# Shaping a nanobody against a thioredoxin family protein

The surface this nanobody covers is made almost entirely of loops, where hydrophobic side chains lie among charged residues and exposed backbone. It belongs to a thioredoxin family protein from Chloroflexota.

Target sequence: MEIQLLYFEDCPSWQNALSNLRTVLKEIDLNIEINLREVKSDKEAQETKFLGSPSFQLNGQDFWHEERQSYWMNCRVYITPEGLKGWPTIEILRQKLVELITDKENIK

Starting nanobody: QLQLVESGGGLVQAGGSLRLSCTASGSVYAMGWFRQGPGKEREFVAYILWFSGRTYYADSVKGRFTISRDNAKNTLYLQMNSLKSEDTAVYYCAALADDDPDSSVWGKGTRVTVSS

Backbone model:
């Protein structure tokens, strides 16, 4: 089980995203490896179905999957109760991560 | 500190149209609109990525509202067509500043009232 954090260097929010992800993983005592992956081209964005920087994928699937006609290097905006943010809040990440882990265990 | 100034709210009959504007005092990478109706929680309406121009809409407004921007004027627009009574709300401009991505900067809001 592996989480990738995909980012585009020109979008500065990925560092906050990484910090929040580490906080959530420690809080729920989940020992999952985090892999950072810089997306360096629109071709790579297409191959990874990159939804913008930062993105989180569990075993290659985005936490909030969205099918698009095309993918490119761009910044991602998260809609939160506090407004637009460049990264998901700890609460949003916690809720989604717990949901994804529960779904995976139920599938087993 | 990034400042946002909204305008364009008012009273309009159902089926009518309004255009909201929001001018930013500084550099942004995303701007959008949220709204809060009477007795309701604030909800997302639409946002636009400033540099690419890519737009995103809440399902409740798709096909009726159009978000756009004018880079030269540093101004965000929301064209609201086919207005319904449930669109009655205070509309808030929100932006993510290039140099402070922690949280949105908010405008003071502009009131839209849709009468039947």
């Amino acid at each position: 089980m592996e989480i990738q954090l995909l980012y585009f260097e020109d979008c500065p929010s990925w560092q906050n995203a990484l910090s929040n992800l580490r906080t959530v993983l420690k809080e729920i005592d989940l020992n999952i490896e985090i892999n950072l992956r810089e997306v360096k081209s629109d071709k790579e964005a297409q191959e990874t179905k990159f939804l913008g920087s930062p993105s989180f994928q569990l075993n290659g699937q985005d936490f909030w999957h969205e099918e698009r006609q095309s993918y490119w290097m761009n910044c991602r905006v998260y809609i939160t109760p506090e407004g637009l943010k460049g990264w998901p809040t700890i609460e949003i990440l916690r809720q989604k991560l717990v949901e994804l882990i529960t779904d995976k265990e139920n599938i087993k | 500190q990034l400042q946002l100034v909204e305008s364009g709210g008012g009273l309009v009959q159902a089926g009518g149209s309004l255009r909201l504007s929001c001018t930013a005092s500084g550099s942004v990478y995303a701007m959008g609109w949220f709204r809060q109706g009477p007795g309701k929680e604030r909800e997302f309406v639409a946002y636009i990525l400033w540099f690419s121009g890519r737009t995103y809409y809440a399902d409740s407004v798709k096909g009726r509202f159009t978000i756009s921007r004018d880079n030269a004027k540093n101004t965000l627009y929301l064209q609201m067509n086919s207005l319904k009574s449930e669109d009655t709300a205070v509309y808030y401009c929100a932006a993510l500043a290039d140099d402070d991505p922690d949280s949105s900067v908010w405008g003071k809001g502009t009131r839209v009232t849709v009468s039947s």

All structures and binding effects described here are computed, not measured. Numbering runs sequentially along each chain rather than following an antibody scheme. Each variant is compared with the parent sequence, the best design so far, and only improvements are carried forward.

## Y29T

Binder Y29 rests against target C75 and V77. What happens with a smaller threonine?

Result: Predicted affinity holds about level. T29 only grazes target C75, so the ring appears dispensable in this setting.

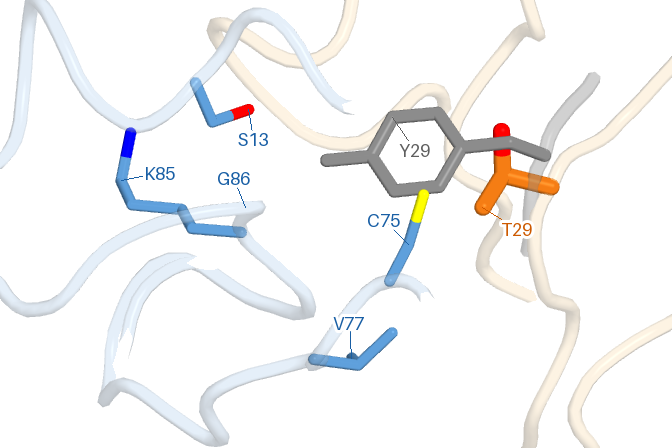
Y29T near target C75 and V77, with the old side chain gray, the new one orange and target residues blue. Dashes in these pictures mark polar contacts in a single prediction; the text goes by what most predictions agree on, which may be fewer bonds.

## S104I

Binder S104 hydrogen-bonds to the backbone of target L84 through both its hydroxyl and its own backbone. How does isoleucine fare?

Result: The variant is predicted to bind more weakly. I104 lies against target G83 and L84 but makes neither bond, and hydrophobic contact probably cannot repay that loss.

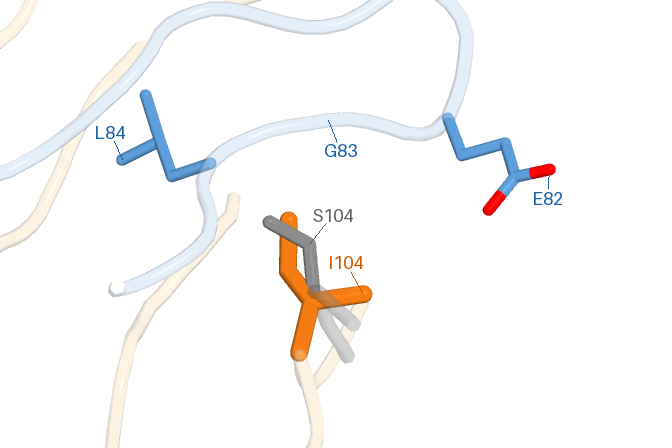
S104I beside target E82, G83 and L84.

## L96I

Binder L96 contacts target V77, L84 and K85. What does its isomer isoleucine do?

Result: The calculation has no clear preference. I96 keeps the same partners. Binder L49 loses target V77 and binder S104 its backbone-to-backbone bond, while binder A94 reaches target L84 and S104 bonds to the backbone of target E82. These shifts may cancel.

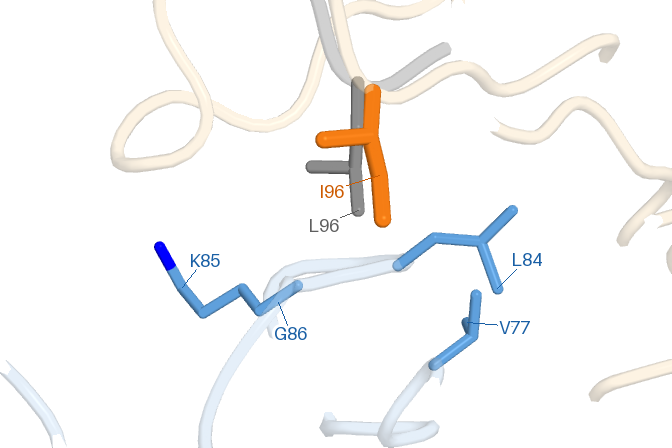
L96I among target V77, L84, K85 and G86.

## Y47W

Binder Y47 sits on a hydrophobic patch formed by target V77, I79 and L84. What follows from a larger ring?

Result: The variant is strongly disfavored by the calculation. No reliable binding arrangement emerges, perhaps because tryptophan is too bulky for the space.

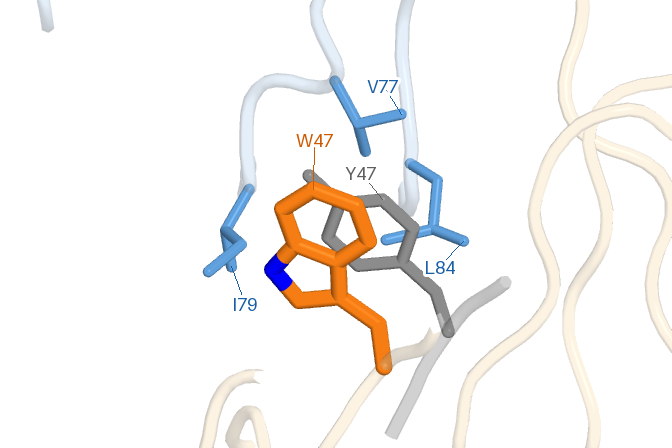
The Y47W site with target V77, I79 and L84.

## Y47F and S104K

Binder Y47, on that same patch, loses its hydroxyl, while S104, bonded to target L84, becomes lysine. How does the pair fare?

Result: Predicted affinity falls sharply, and the nanobody cannot be placed with confidence. Losing serine is a plausible cause given S104I, but neither replacement is tested alone.

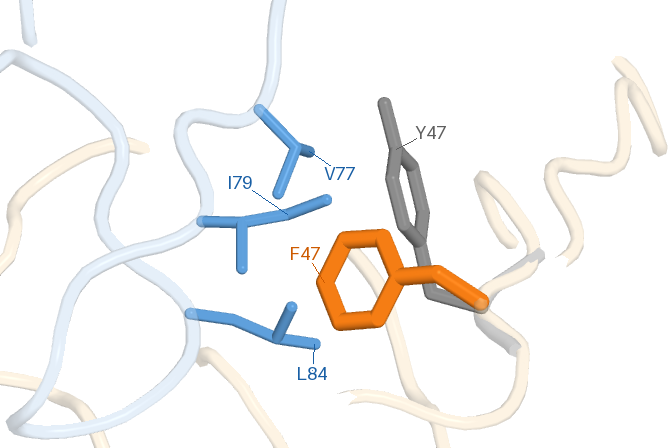
Y47F near target V77, I79 and L84, with the variant superimposed on the earlier design's pose.

## R54W

Binder R54 only brushes target W72. What changes with tryptophan?

Result: Predicted binding stays much the same. W54 meets target E66, R68 and W72, and binder Y56 reaches target I79, yet the added contact brings no evident benefit.

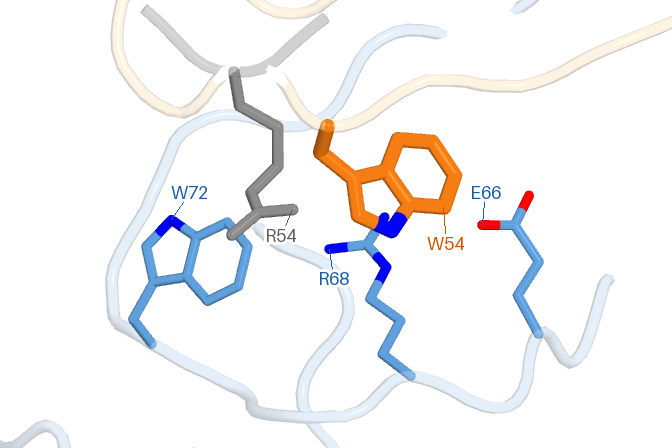
R54W beside target E66, R68 and W72.

## F51G

Binder F51 has no lasting contact with the target. What if glycine takes its place?

Result: The variant is predicted to bind more tightly and becomes the parent sequence. G51 makes no lasting contact either, so direct contacts do not explain the gain. Glycine may let the surrounding loop settle differently.

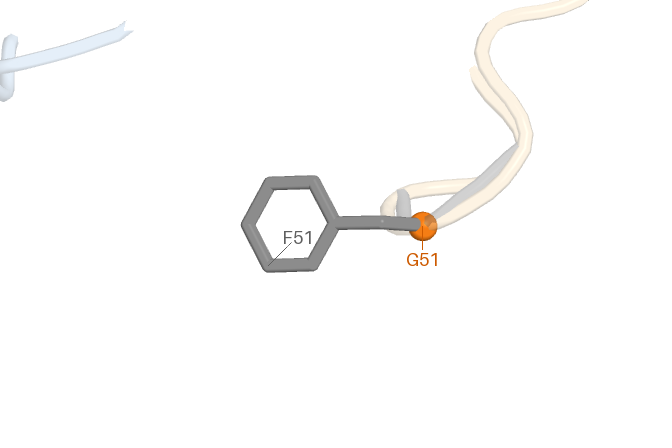
F51G, with the old binder superimposed on the new pose and no target residue close enough to draw.

## L49I and S104R

Binder L49 touches target V77, and binder S104 bonds to target L84. What do isoleucine and arginine bring?

Result: The modelled interface deteriorates severely, leaving no dependable pose. Arginine probably cannot reproduce serine's short-range bond, although L49I may share the blame.

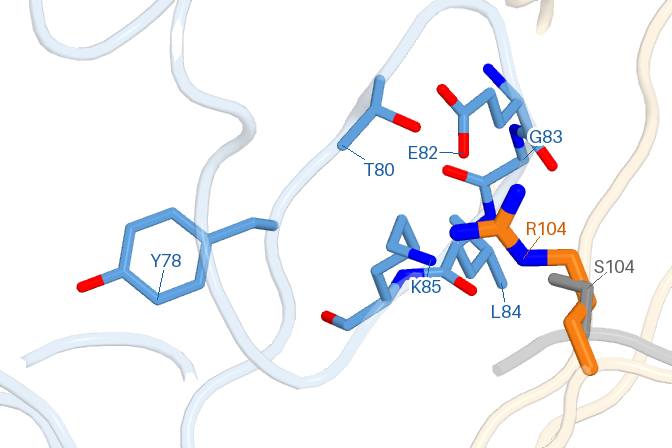
S104R near target E82, G83, L84 and K85, with the variant superimposed on the earlier design's pose.

## R54Y

Binder R54 now forms a salt bridge with target E66 while lying against the like-charged target R68. How does tyrosine compare?

Result: Predicted affinity hardly moves. Y54 hydrogen-bonds to target E66 and R68 and contacts R68 and W72, while binder Y56 trades its bond to E66 for contact with target I79. Relief from repulsion may offset the lost salt bridge.

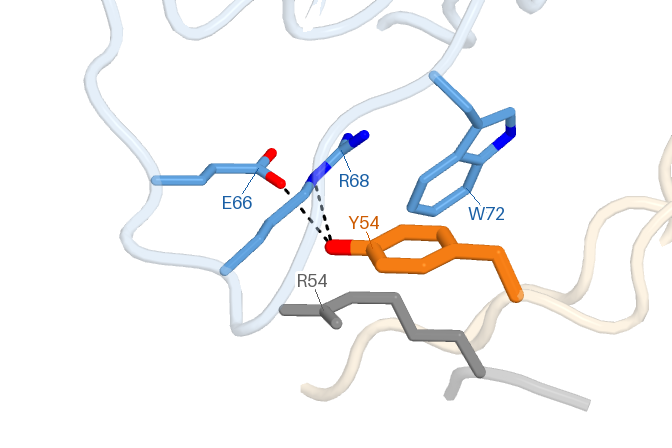
R54Y with target E66, R68 and W72.

## Y47S and R54I

Binder Y47 covers target V77, I79 and L84, and binder R54 meets target E66 and R68. What happens when both shrink, to serine and isoleucine?

Result: The modelled interface improves, and both replacements enter the parent sequence. S47 skims target I79 and L84, and I54 leans on target R68. Binder A30 gains target V77, and binder Y56 gains target I79. Less bulk or less repulsion could help, but the contributions cannot be separated.

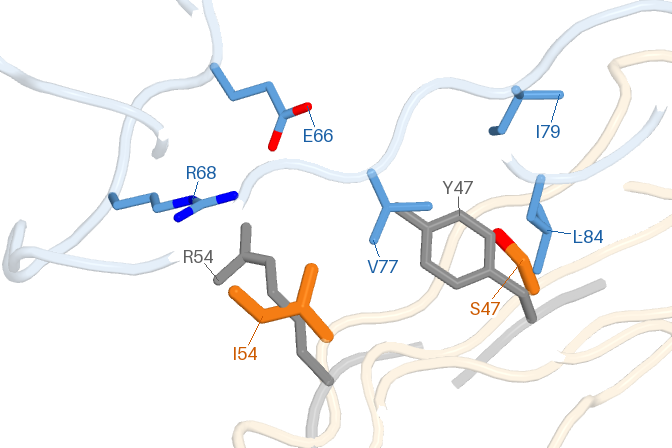
Y47S and R54I with target E66, R68, V77, I79 and L84.

## Y29F

Binder Y29 contacts target C75 and V77 and now hydrogen-bonds to the C75 backbone. What does removing its hydroxyl do?

Result: The calculation rates the two alike. F29 loses the bond but keeps both contacts and adds target N74, which may compensate.

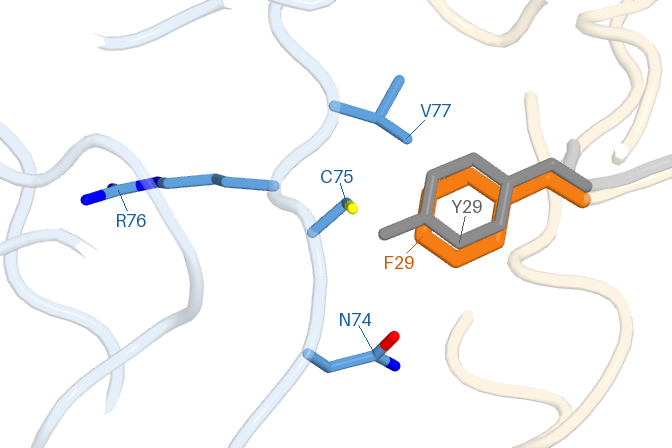
Y29F beside target N74, C75, R76 and V77.

## S52N

Binder S52 lies against target W72. How does the larger, still polar asparagine compare?

Result: Predicted binding is essentially unchanged. N52 touches the same tryptophan, and its amide finds no new partner.

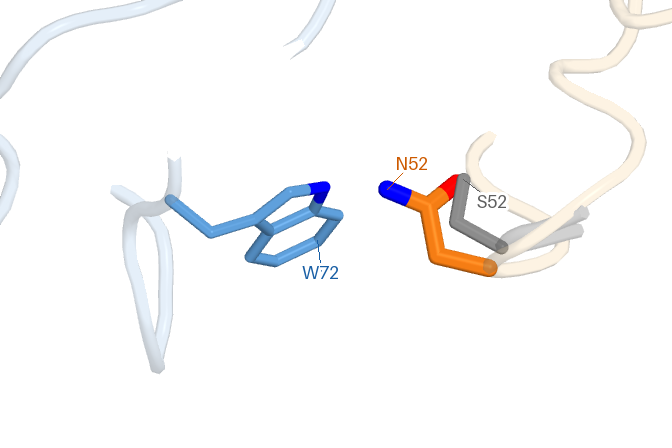
S52N beside target W72.

## P101F

Binder P101 makes only glancing contact with target G86. What does phenylalanine do here?

Result: Predicted affinity rises, and P101F joins the parent sequence. F101 contacts target C75 and G86 and forms a backbone-to-backbone hydrogen bond with G86, though binder S103 loses a bond to target K85. Proline lacks a backbone NH, so the gain may reflect a freed backbone as well as the new ring.

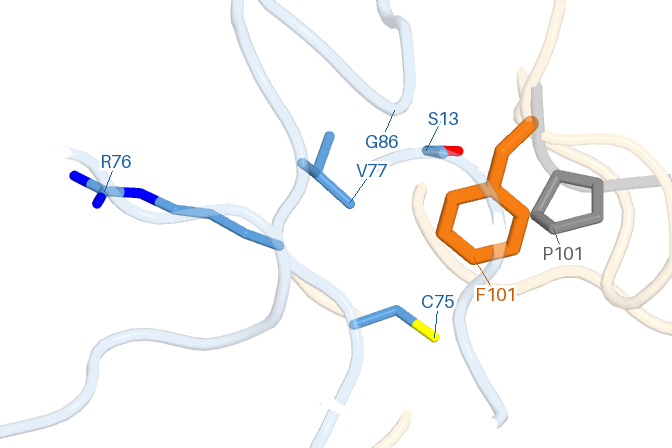
P101F near target S13, C75, R76, V77 and G86.

## S103G

Binder S103 lightly touches target L84. What follows from removing its side chain?

Result: The modelled interface is about as good as before. G103 grazes target L84 and K85, suggesting that this serine contributes little.

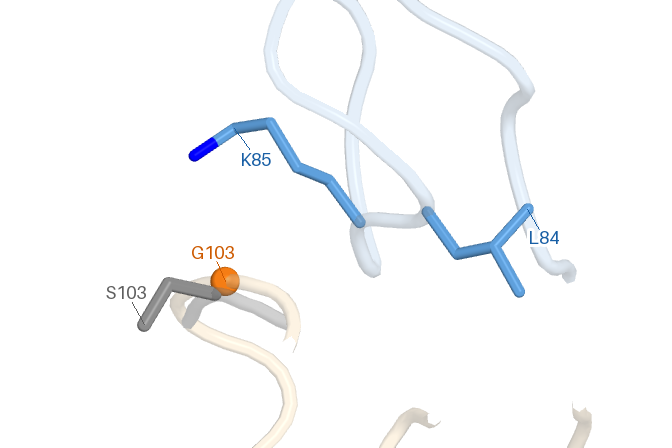
S103G beside target L84 and K85.

## D100N

Binder D100 has no persistent target partner. What if neutral asparagine replaces it?

Result: No clear shift in affinity is predicted. N100 also lacks a partner, so the charge probably matters little here.

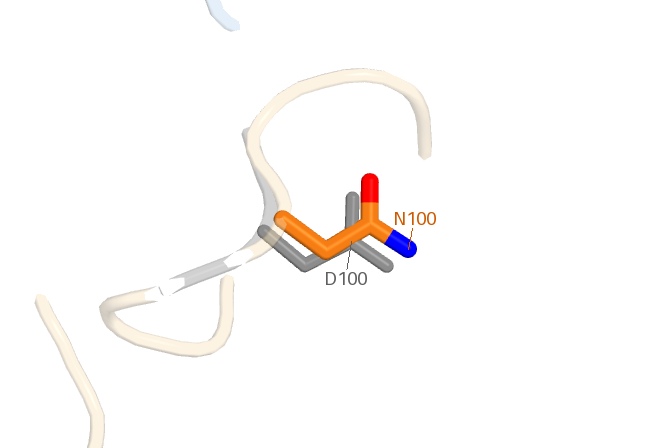
D100N, with no target residue close enough to draw.

## Y29D and Y56E

Binder Y29 bonds to target C75 and touches V77. Binder Y56 hydrogen-bonds to target E66 and R68 and rests on E66 and I79. What if both tyrosines become acidic?

Result: The variant is predicted to bind far more weakly. D29 has no stable contact, and E56 retains only target I79. Binder F101 exchanges its packing against target C75 and G86 for target P12. Charge may be costly beside hydrophobic V77 or acidic E66, but neither replacement is isolated.

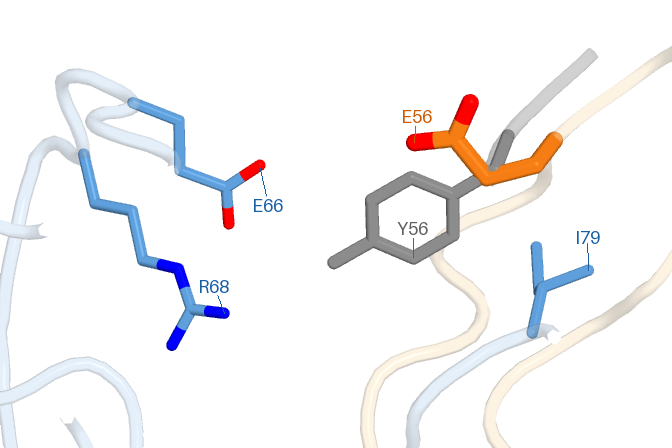
Y56E near target E66, R68 and I79.

## A30L

Binder A30 sets its methyl group against target V77. How does the longer leucine fare?

Result: The calculation heavily disfavors it and yields no trustworthy pose. The likely reason is too little room beside target V77.

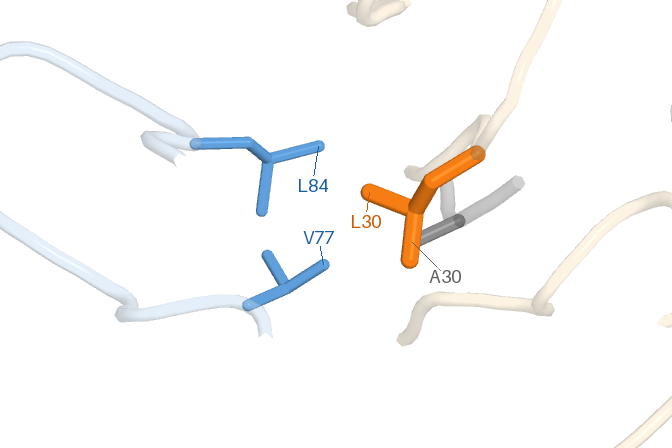
The A30L site with target V77 and L84.

## The resulting design

The best design carries Y47S, F51G, R54I and P101F. It is predicted to bind far more tightly than the start, with a confidently modelled interface.

Final sequence: QLQLVESGGGLVQAGGSLRLSCTASGSVYAMGWFRQGPGKEREFVASILWGSGITYYADSVKGRFTISRDNAKNTLYLQMNSLKSEDTAVYYCAALADDDFDSSVWGKGTRVTVSS

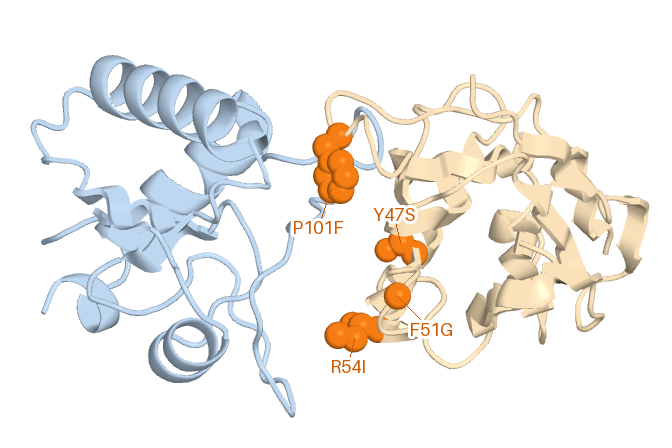
The whole final complex, with the target pale blue, the binder pale orange and side chains that differ from the start as orange spheres.

## What this target wants from a binder

The predictions favor hydrophobic cover over target V77, I79, G83 and L84, supplied by binder A30, F34, F44, L49, L96 and W106, although F34, F44 and W106 are never varied. They also favor hydrogen bonds to the backbone of target L84 and G86, with serine at binder position 104 and phenylalanine rather than proline at 101. Binder Y29 engages target C75, and binder Y56 engages target E66 and R68.

Elsewhere in the binder, the calculation prefers glycine at 51 and, as a pair, a small serine at 47 with an uncharged isoleucine at 54. Positions 52, 96, 100 and 103 tolerate the modest replacements tried, and 29 accepts threonine or phenylalanine. The predictions argue against extra bulk at 30 or 47, large side chains at 104, and acidic residues at 29 and 56 together.